Shaping a minibinder to a DUF4376 domain-containing protein

The site on this DUF4376 domain-containing protein posed a problem of mixed chemistry. Its helices presented small alanines beside bulky hydrophobic side chains, along with glutamines and charged residues. A binder had to cover an uneven nonpolar surface while accommodating groups that need water or a hydrogen-bonding partner.

Target sequence: MTVIRRDTAPADERVAAATAADDRAFRDVVNAERTRRLTLGVDVDIPGYGWVALEGREQDQRGILGLRIEAETRVGDADQTPFPFMDREDVAHSLTPAQMVALARLGQAWVQLVFAASWAIKAADPRPADPTDDALWPPNARRPV

Starting binder, a 77-residue minibinder: ESIIEAFFKKLARRFFKDPEQQKKFEKFLERLLEKLGNAKDIEEFQKELKKELMKYVKENGGDEEAAEEFLEEYIDN

Predicted structure:
């Protein structure tokens, strides 16, 4: 016996397809907002040093990783040779290896919170009316003026 | 309550039926997020998150199908 779901199946299929399309569109908006916030970057306050303006694009994250690895090596070797670092506002910094590690850790922690917020927003029920609302996201913090 | 904290509670209820297991899972997620703050980049963070989450759910009798669905819907997208 074939259950004749054809009379209701097109309507059920249309609702499911529309729901799936709405869900994909919402996720795309959240992903775009995540990228926008990463691109704006974040200012971080390094203990014992001061504020550094980080860029947060994917290539910036890779650059910071390289510096972190080298800085951790210098810390382990008790090598105090400082790192030159040009920040998002074209300010040149001279960071000890420990300060370079701290900068990288703060930047990476912020990036991870931005991604976690994007996942939380996608999973929220009820869905936020405005997924770009600043209150939902880790701040793109800026040094005090 | 932050959006991330609300999210952890939602995942706990989705993956586990027992309230005590739900509370343990929430604490696990908090610790995992802190531990993975030392990941070298976001790609490693996502890879390790997926691995540790699936391992925990499997080892603690959670809903593995729900966990795989979550990873497909949210982490990979």
């Amino acid at each position: 016996m074939t259950v004749i779901r054809r009379d209701t199946a097109p309507a059920d299929e249309r609702v499911a397809a529309a729901t799936a399309a709405d869900d994909r569109a919402f996720r795309d908006v959240v992903n775009a907002e995540r990228t926008r916030r990463l691109t704006l970057g974040v200012d971080v306050d390094i203990p014992g040093y001061g504020w550094v303006a980080l860029e947060g694009r994917e290539q910036d994250q890779r650059g910071i990783l390289g510096l972190r690895i080298e800085a951790e090596t210098r810390v382990g070797d008790a090598d105090q040779t400082p790192f030159p670092f040009m920040d998002r506002e074209d300010v040149a910094h001279s960071l000890t290896p420990a300060q370079m590690v701290a900068l990288a850790r703060l930047g990476q922690a912020w990036v991870q919170l931005v991604f976690a917020a994007s996942w939380a927003i996608k999973a929220a029920d009820p869905r936020p009316a405005d997924p770009t609302d600043d209150a939902l996201w880790p701040p793109n913090a800026r040094r005090p003026v | 309550e932050s959006i991330i904290e609300a999210f952890f509670k939602k995942l706990a209820r989705r993956f586990f039926k027992d309230p005590e297991q739900q509370k343990k899972f929430e604490k696990f997620l908090e610790r995992l997020l802190e531990k993975l703050g030392n990941a070298k980049d976001i790609e490693e963070f996502q890879k390790e998150l997926k691995k540790e989450l699936m391992k925990y759910v499997k080892e603690n009798g959670g809903d593995e199908e729900a966990a795989e669905e979550f990873l497909e819907e949210y982490i990979d997208n």

All structures and outcomes here came from computation, and none from experiment. Each variant was built on the working design, the best so far, and compared with it. Substitutions were always in the binder.

1. The first variant had methionine in place of Ile4 and glycine in place of Phe7. From the binder's first helix, Ile4 had packed on target Ala116 and Ala117, and Phe7 on target Trp119, Ala120 and Ala123. The pair gave a worse predicted binder and was dropped. No reliable bound arrangement emerged. Losing the ring and putting flexible glycine in a helix could both be costly, but neither substitution was tested alone.

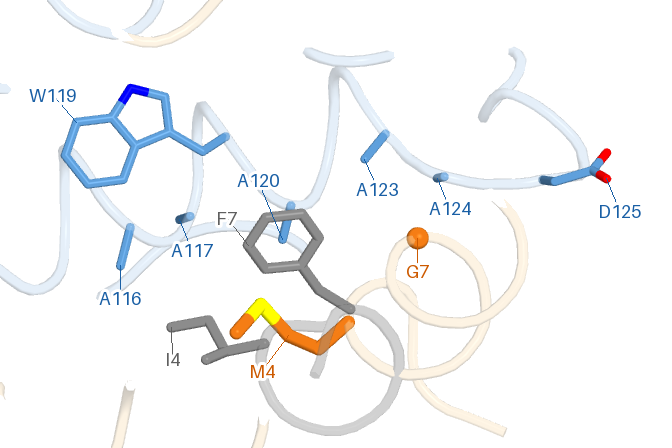
Methionine in place of Ile4 and glycine in place of Phe7 near target Ala116, Ala117, Trp119, Ala120 and Ala123, with old side chains gray, new ones orange and target residues blue. In every panel, a dashed line is a polar contact in that particular model; only those that persist from model to model count as bonds in the text.

2. Valine went in place of Ile3, a first-helix residue that had rested on target Ala120 and Leu136. As a result, predicted affinity was lost, and isoleucine stayed. The variant could not be placed on the target with confidence. Valine is one carbon shorter and may have fallen short of this nonpolar patch.

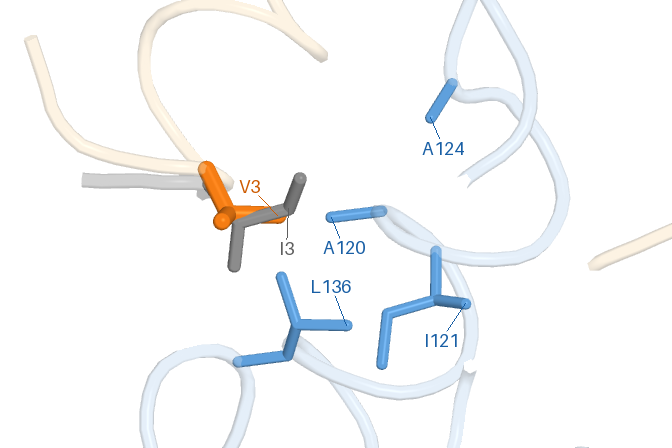
Valine in place of Ile3, with target Ala120, Ile121, Ala124 and Leu136.

3. Glycine was put in place of Asn38, which had hydrogen-bonded to target Arg105 from the loop between the binder's second and third helices. Computed affinity turned out far higher, and this became the working design. The Gly38 backbone bonded to target Arg68. Elsewhere, binder Ile3 reached target Ala117, binder Phe70 met target Ala123, and the backbone of binder Asn77 bonded to target Arg34. Glycine allows backbone angles that other residues resist, which perhaps let the whole binder settle more closely.

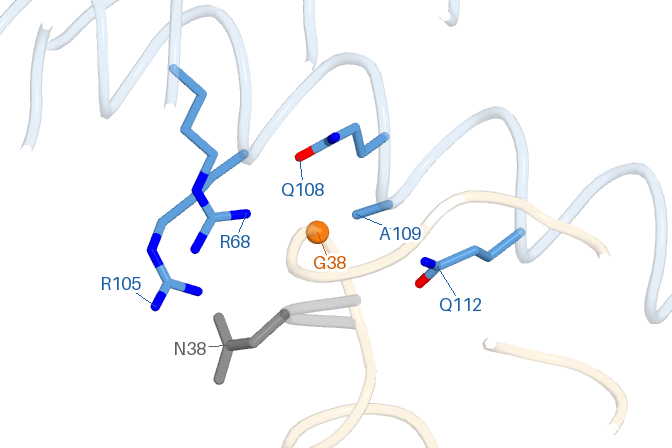
Glycine in place of Asn38, with target Arg68, Arg105, Gln108, Ala109 and Gln112.

4. Next came threonine in place of Ile42, in the third helix, where isoleucine had packed on target Gln112 and Phe115. In silico, affinity declined steeply relative to the working design, which was retained. Thr42 still touched Phe115 and hydrogen-bonded to target Gln61, but packing on Gln112 and several contacts elsewhere disappeared. The new bond apparently could not repay the loss of a well-fitted nonpolar side chain.

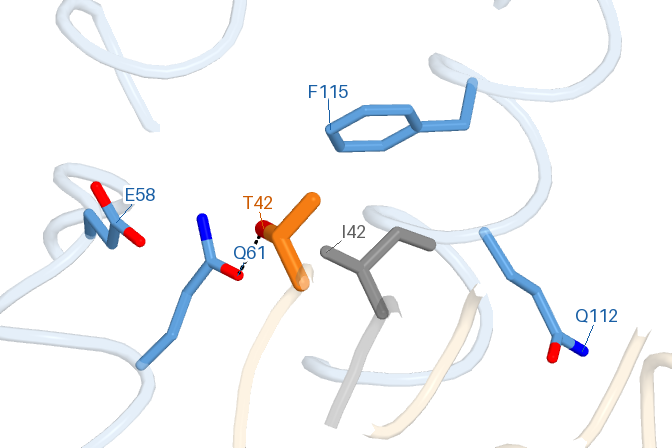
Threonine in place of Ile42, with target Glu58, Gln61, Gln112 and Phe115.

5. This variant had isoleucine in place of Glu73, a fourth-helix residue whose backbone had bonded to target Arg27. For predicted binding, the substitution was detrimental, and it was set aside. Ile73 only grazed Arg27, and the backbone bonds from binder Gly37 to target Gln112 and binder Asn77 to target Arg34 vanished. An acidic, helix-friendly residue may have suited the arginine's neighborhood better than a branched hydrocarbon.

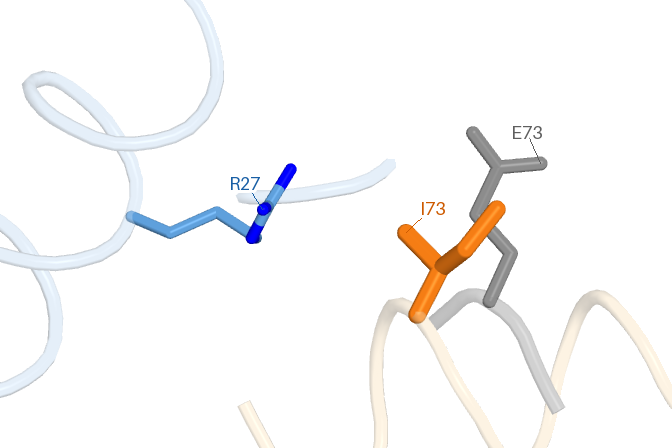
Isoleucine in place of Glu73, with target Arg27.

6. Lysine was tried in place of Phe45, whose ring had lain against target Gln112 and Trp119 from the third helix. This binder greatly underperformed the working design in modelled binding and was discarded. No trustworthy complex was obtained. The likely cost was exchanging a flat hydrophobic surface for a charge that is hard to bury.

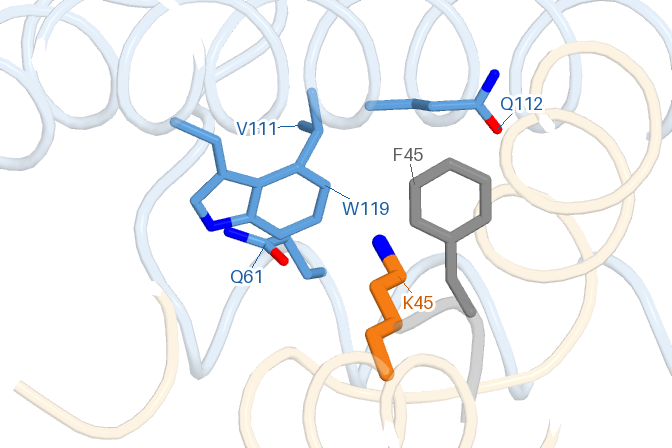
Lysine in place of Phe45, with target Gln61, Val111, Gln112 and Trp119.

7. Glutamate went in place of Lys40, a loop residue then in only marginal contact with target Gln108. The result was a far worse predicted binder, so lysine remained. Glu40 packed on target Leu65, but the contacts that binder Ile3, Phe70 and Asn77 had gained with Gly38 were undone. Negative charge here may have shifted the binder's seating, though the local contacts did little to explain so large a loss.

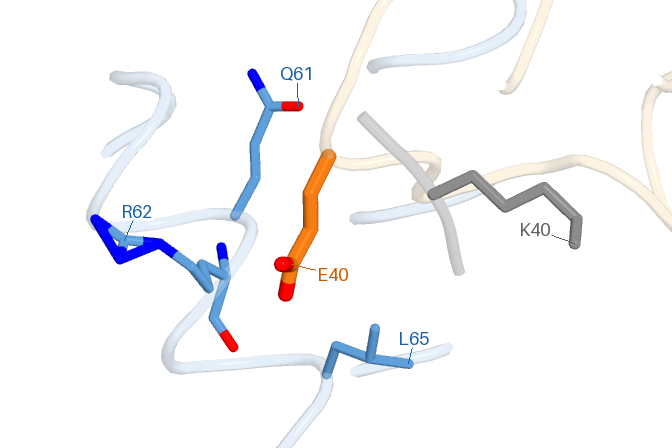
Glutamate in place of Lys40, with the old binder laid onto the new pose and target Gln61, Arg62 and Leu65 drawn.

8. In the same loop, leucine was put in place of Gly37, whose backbone had bonded to target Gln112. With this substitution, predicted affinity was gained, and Leu37 entered the working design. It gave up the bond but packed on target Ala109 and Leu113, probably covering nonpolar surface that glycine had no side chain to reach.

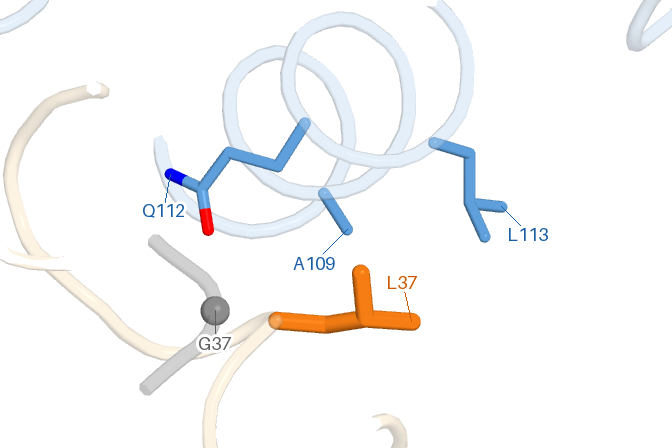
Leucine in place of Gly37, with target Ala109, Gln112 and Leu113.

9. Tyrosine was tried in place of Ile3, which by now touched target Ala117, Ala120, Ile121 and Leu136. Computed affinity turned out far lower, and the variant was abandoned. Its position on the target was uncertain. Together with the valine result, this suggested a space closely matched to isoleucine, with little tolerance for a shorter chain or a large ring.

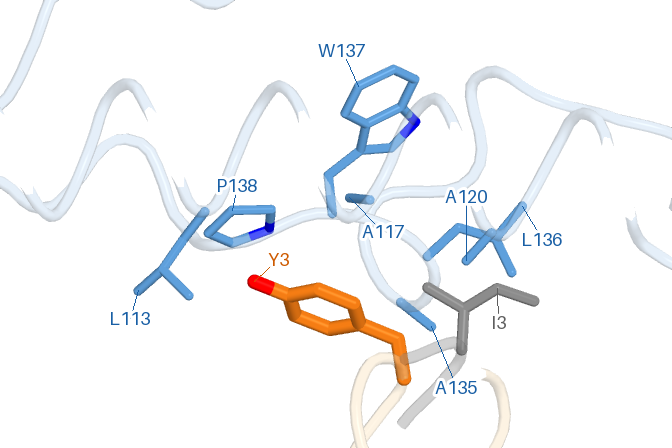
Tyrosine in place of Ile3, with target Leu113, Ala117, Ala120, Leu136 and neighbors.

10. Tyrosine also went in place of Phe7, which had covered target Trp119, Ala120 and Ala123. In silico, affinity fell well below that of the working design, so phenylalanine stayed. Tyr7 kept both alanines but lost Trp119. The only chemical difference was a hydroxyl, which presumably lacked room or a partner and displaced the ring.

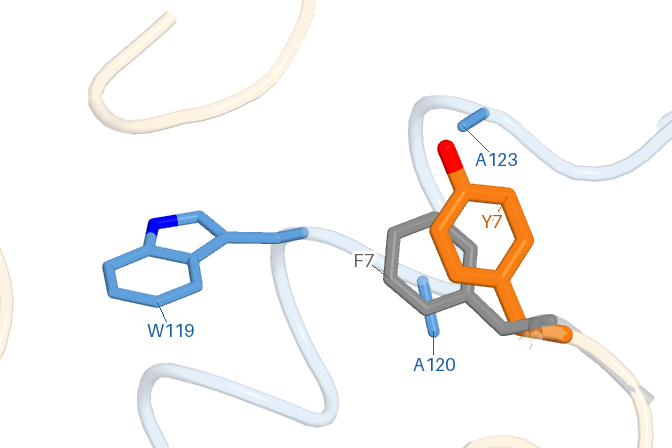
Tyrosine in place of Phe7, with target Trp119, Ala120 and Ala123.

11. Tryptophan was put in place of Ile4, which had sat on target Ala116 and Ala117. For modelled binding this was strongly detrimental, and it was not kept. Trp4 touched the same alanines, but binder Ile3 left Ala117 and binder Lys10 lost its hydrogen bond to the backbone of target Ala123. The bulky indole may have propped the first helix away from the surface.

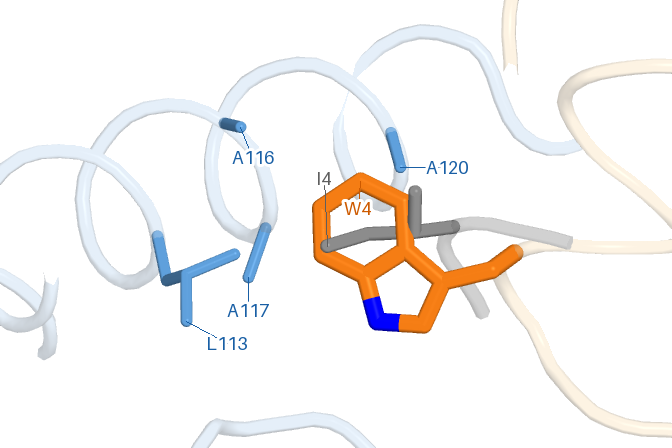
Tryptophan in place of Ile4, with target Leu113, Ala116, Ala117 and Ala120.

12. This variant carried valine in place of Leu37, the loop residue lying on target Ala109 and Leu113. It underperformed the working design in predicted binding, and leucine was retained. Val37 packed on target Arg105 and Ala109, and the backbone of binder Leu36 gained a bond to target Gln112. The shorter side chain missed Leu113, which probably outweighed those gains.

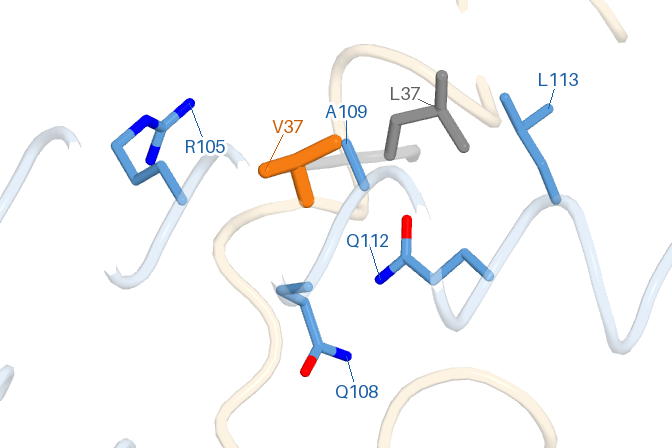
Valine in place of Leu37, with target Arg105, Ala109, Gln112 and Leu113.

13. Serine was then tried in place of Leu37, again replacing the side chain that spanned target Ala109 and Leu113. It made a far worse predicted binder and was dropped. Ser37 touched Ala109, and both its backbone and that of binder Leu36 bonded to target Gln112. The order of leucine, valine and serine suggested that nonpolar reach mattered more here than added hydrogen bonds.

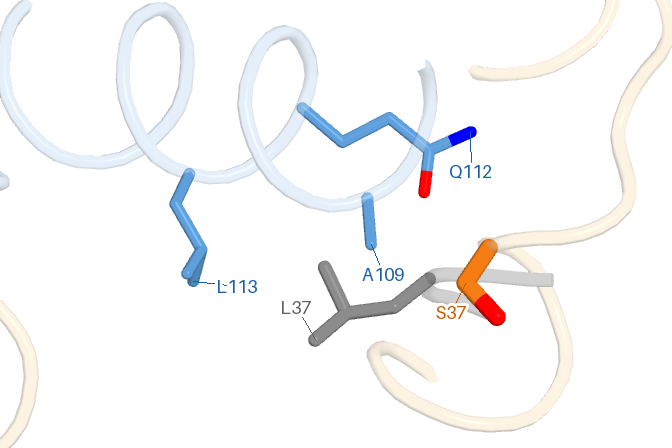
Serine in place of Leu37, with target Ala109, Gln112 and Leu113.

14. Serine went in place of Asp41, a loop residue that had only brushed target Leu65 and Gln112. As a result, computed affinity was gained, and Ser41 was carried forward. Its backbone hydrogen-bonded to Gln112. A small, neutral side chain may have let the loop approach without the cost of stripping water from a carboxylate.

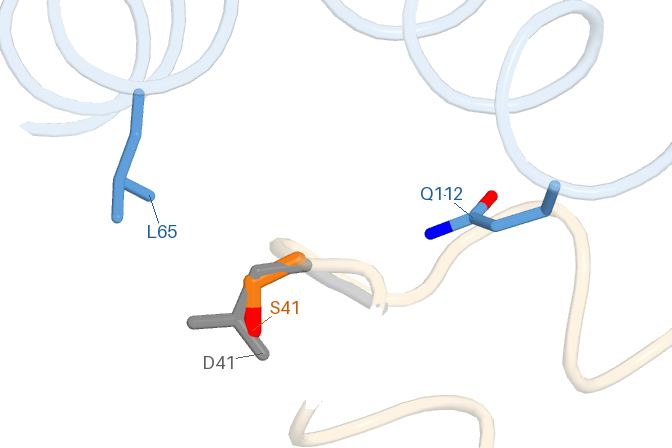
Serine in place of Asp41, with target Leu65 and Gln112.

15. Tryptophan was put in place of Ile42, which now packed on target Gln112, Phe115 and Trp119. Predicted affinity turned out much lower, and isoleucine stayed. No dependable binding geometry was found. Since threonine had also fared badly, the position seemed to need nonpolar character within a size limit.

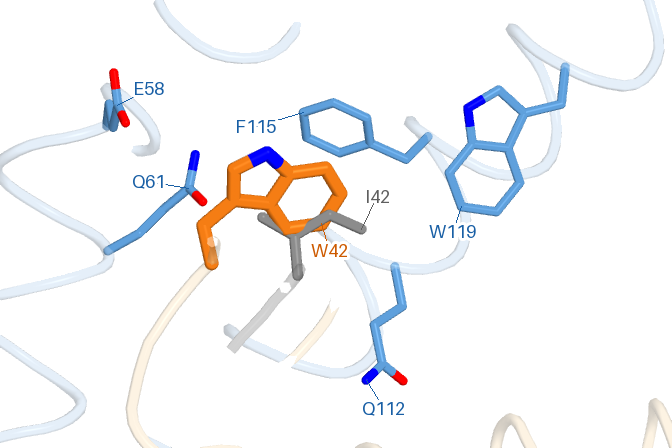
Tryptophan in place of Ile42, with target Gln61, Gln112, Phe115 and Trp119.

16. Arginine was tried in place of Ile4, the residue over target Ala116 and Ala117. In silico, affinity declined sharply, and the working design stood. Arg4 made no lasting target contact. The backbone of binder Asn77 gained a bond to target Asn31, but binder Gly38, Lys40 and Ile42 each lost a contact. Alanines offer a charged group no partner, which probably unsettled the wider interface.

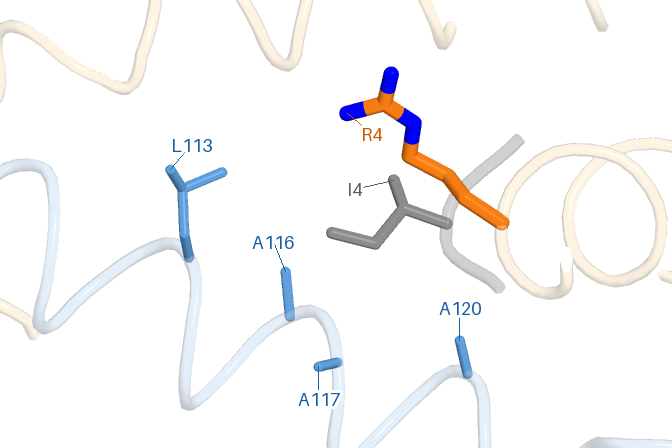
Arginine in place of Ile4, with target Leu113, Ala116, Ala117 and Ala120.

17. This variant combined tyrosine in place of Lys40 with threonine in place of Gln46. By this stage Lys40 packed on target Leu65 and Arg68, formed a salt bridge with target Glu72, and bonded through its backbone to target Gln108. Gln46, in the third helix, touched target Trp119. For predicted binding the pair was beneficial, and both were adopted. Tyr40 kept those partners, now packing on Glu72 and hydrogen-bonding to it, while Thr46 stayed on Trp119. A backbone bond to target Gln112 appeared at binder Gly38 and disappeared at Ser41. A ring with a polar tip plausibly suited this mixed patch, but the credit could not be divided between the substitutions.

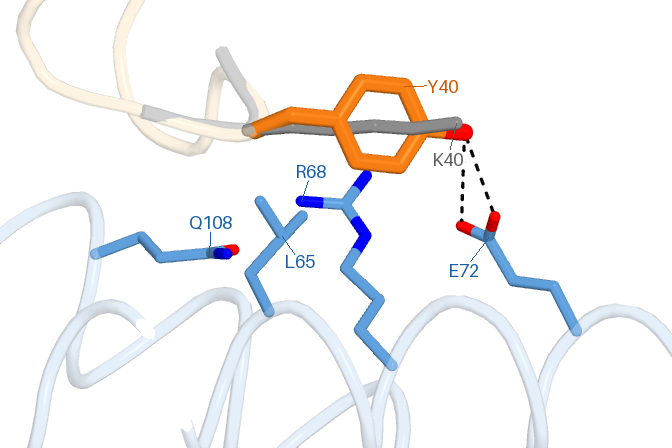
Tyrosine in place of Lys40, with target Leu65, Arg68, Glu72 and Gln108.

18. Glutamate went in place of Asp76, near the binder's C-terminus, where aspartate had formed a salt bridge with target Lys122 and a backbone bond to target Trp119. This binder roughly matched the working design in modelled binding, and aspartate was kept. Glu76 preserved both interactions and added a salt bridge with target Arg27, while binder Phe70 left target Ala123. The gain and loss may have cancelled.

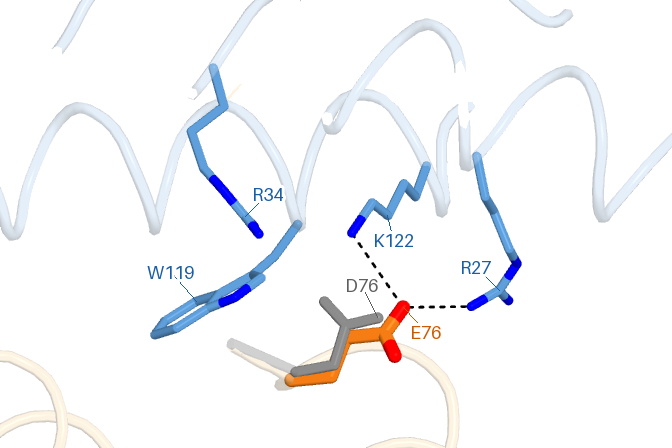
Glutamate in place of Asp76, with target Arg27, Arg34, Trp119 and Lys122.

The best design overall was variant 17, carrying Leu37, Gly38, Tyr40, Ser41 and Thr46. Its interface was modelled with confidence, and it was predicted to bind far better than the starting binder.

Final binder: ESIIEAFFKKLARRFFKDPEQQKKFEKFLERLLEKLLGAYSIEEFTKELKKELMKYVKENGGDEEAAEEFLEEYIDN

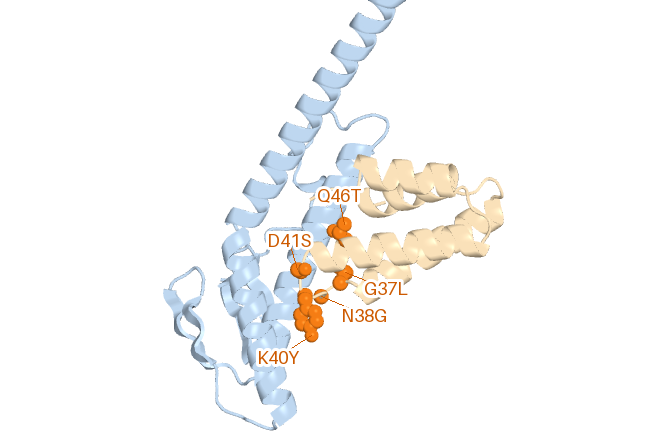
The whole final complex, with the target pale blue, the binder pale orange and side chains that differ from the start as orange spheres.

For this target, the predictions favored closely fitted hydrophobic side chains along the helix running from Ala109 to Ala123. Binder Ile3 and Ile4 covered its alanines, Phe7 and Phe45 met its Trp119, and Ile42 lay against its Gln112, Phe115 and Trp119. The variants argued against large rings at binder positions 3, 4 and 42, charge at 4 and 45, a shorter chain at 3, and a hydroxyl at 7 or 42.

The gains centered on the binder's loop. There the predictions favored leucine at 37 to reach target Leu113, glycine at 38, and a small neutral serine at 41. Tyrosine at 40 was favored in company with Thr46, whereas glutamate at 40 was one to avoid. Near the binder's C-terminus, glutamate was preferred to isoleucine at 73, and either acidic residue served at 76, opposite target Lys122. Added hydrogen bonds or salt bridges did not reliably improve predicted binding when packing was lost along the way.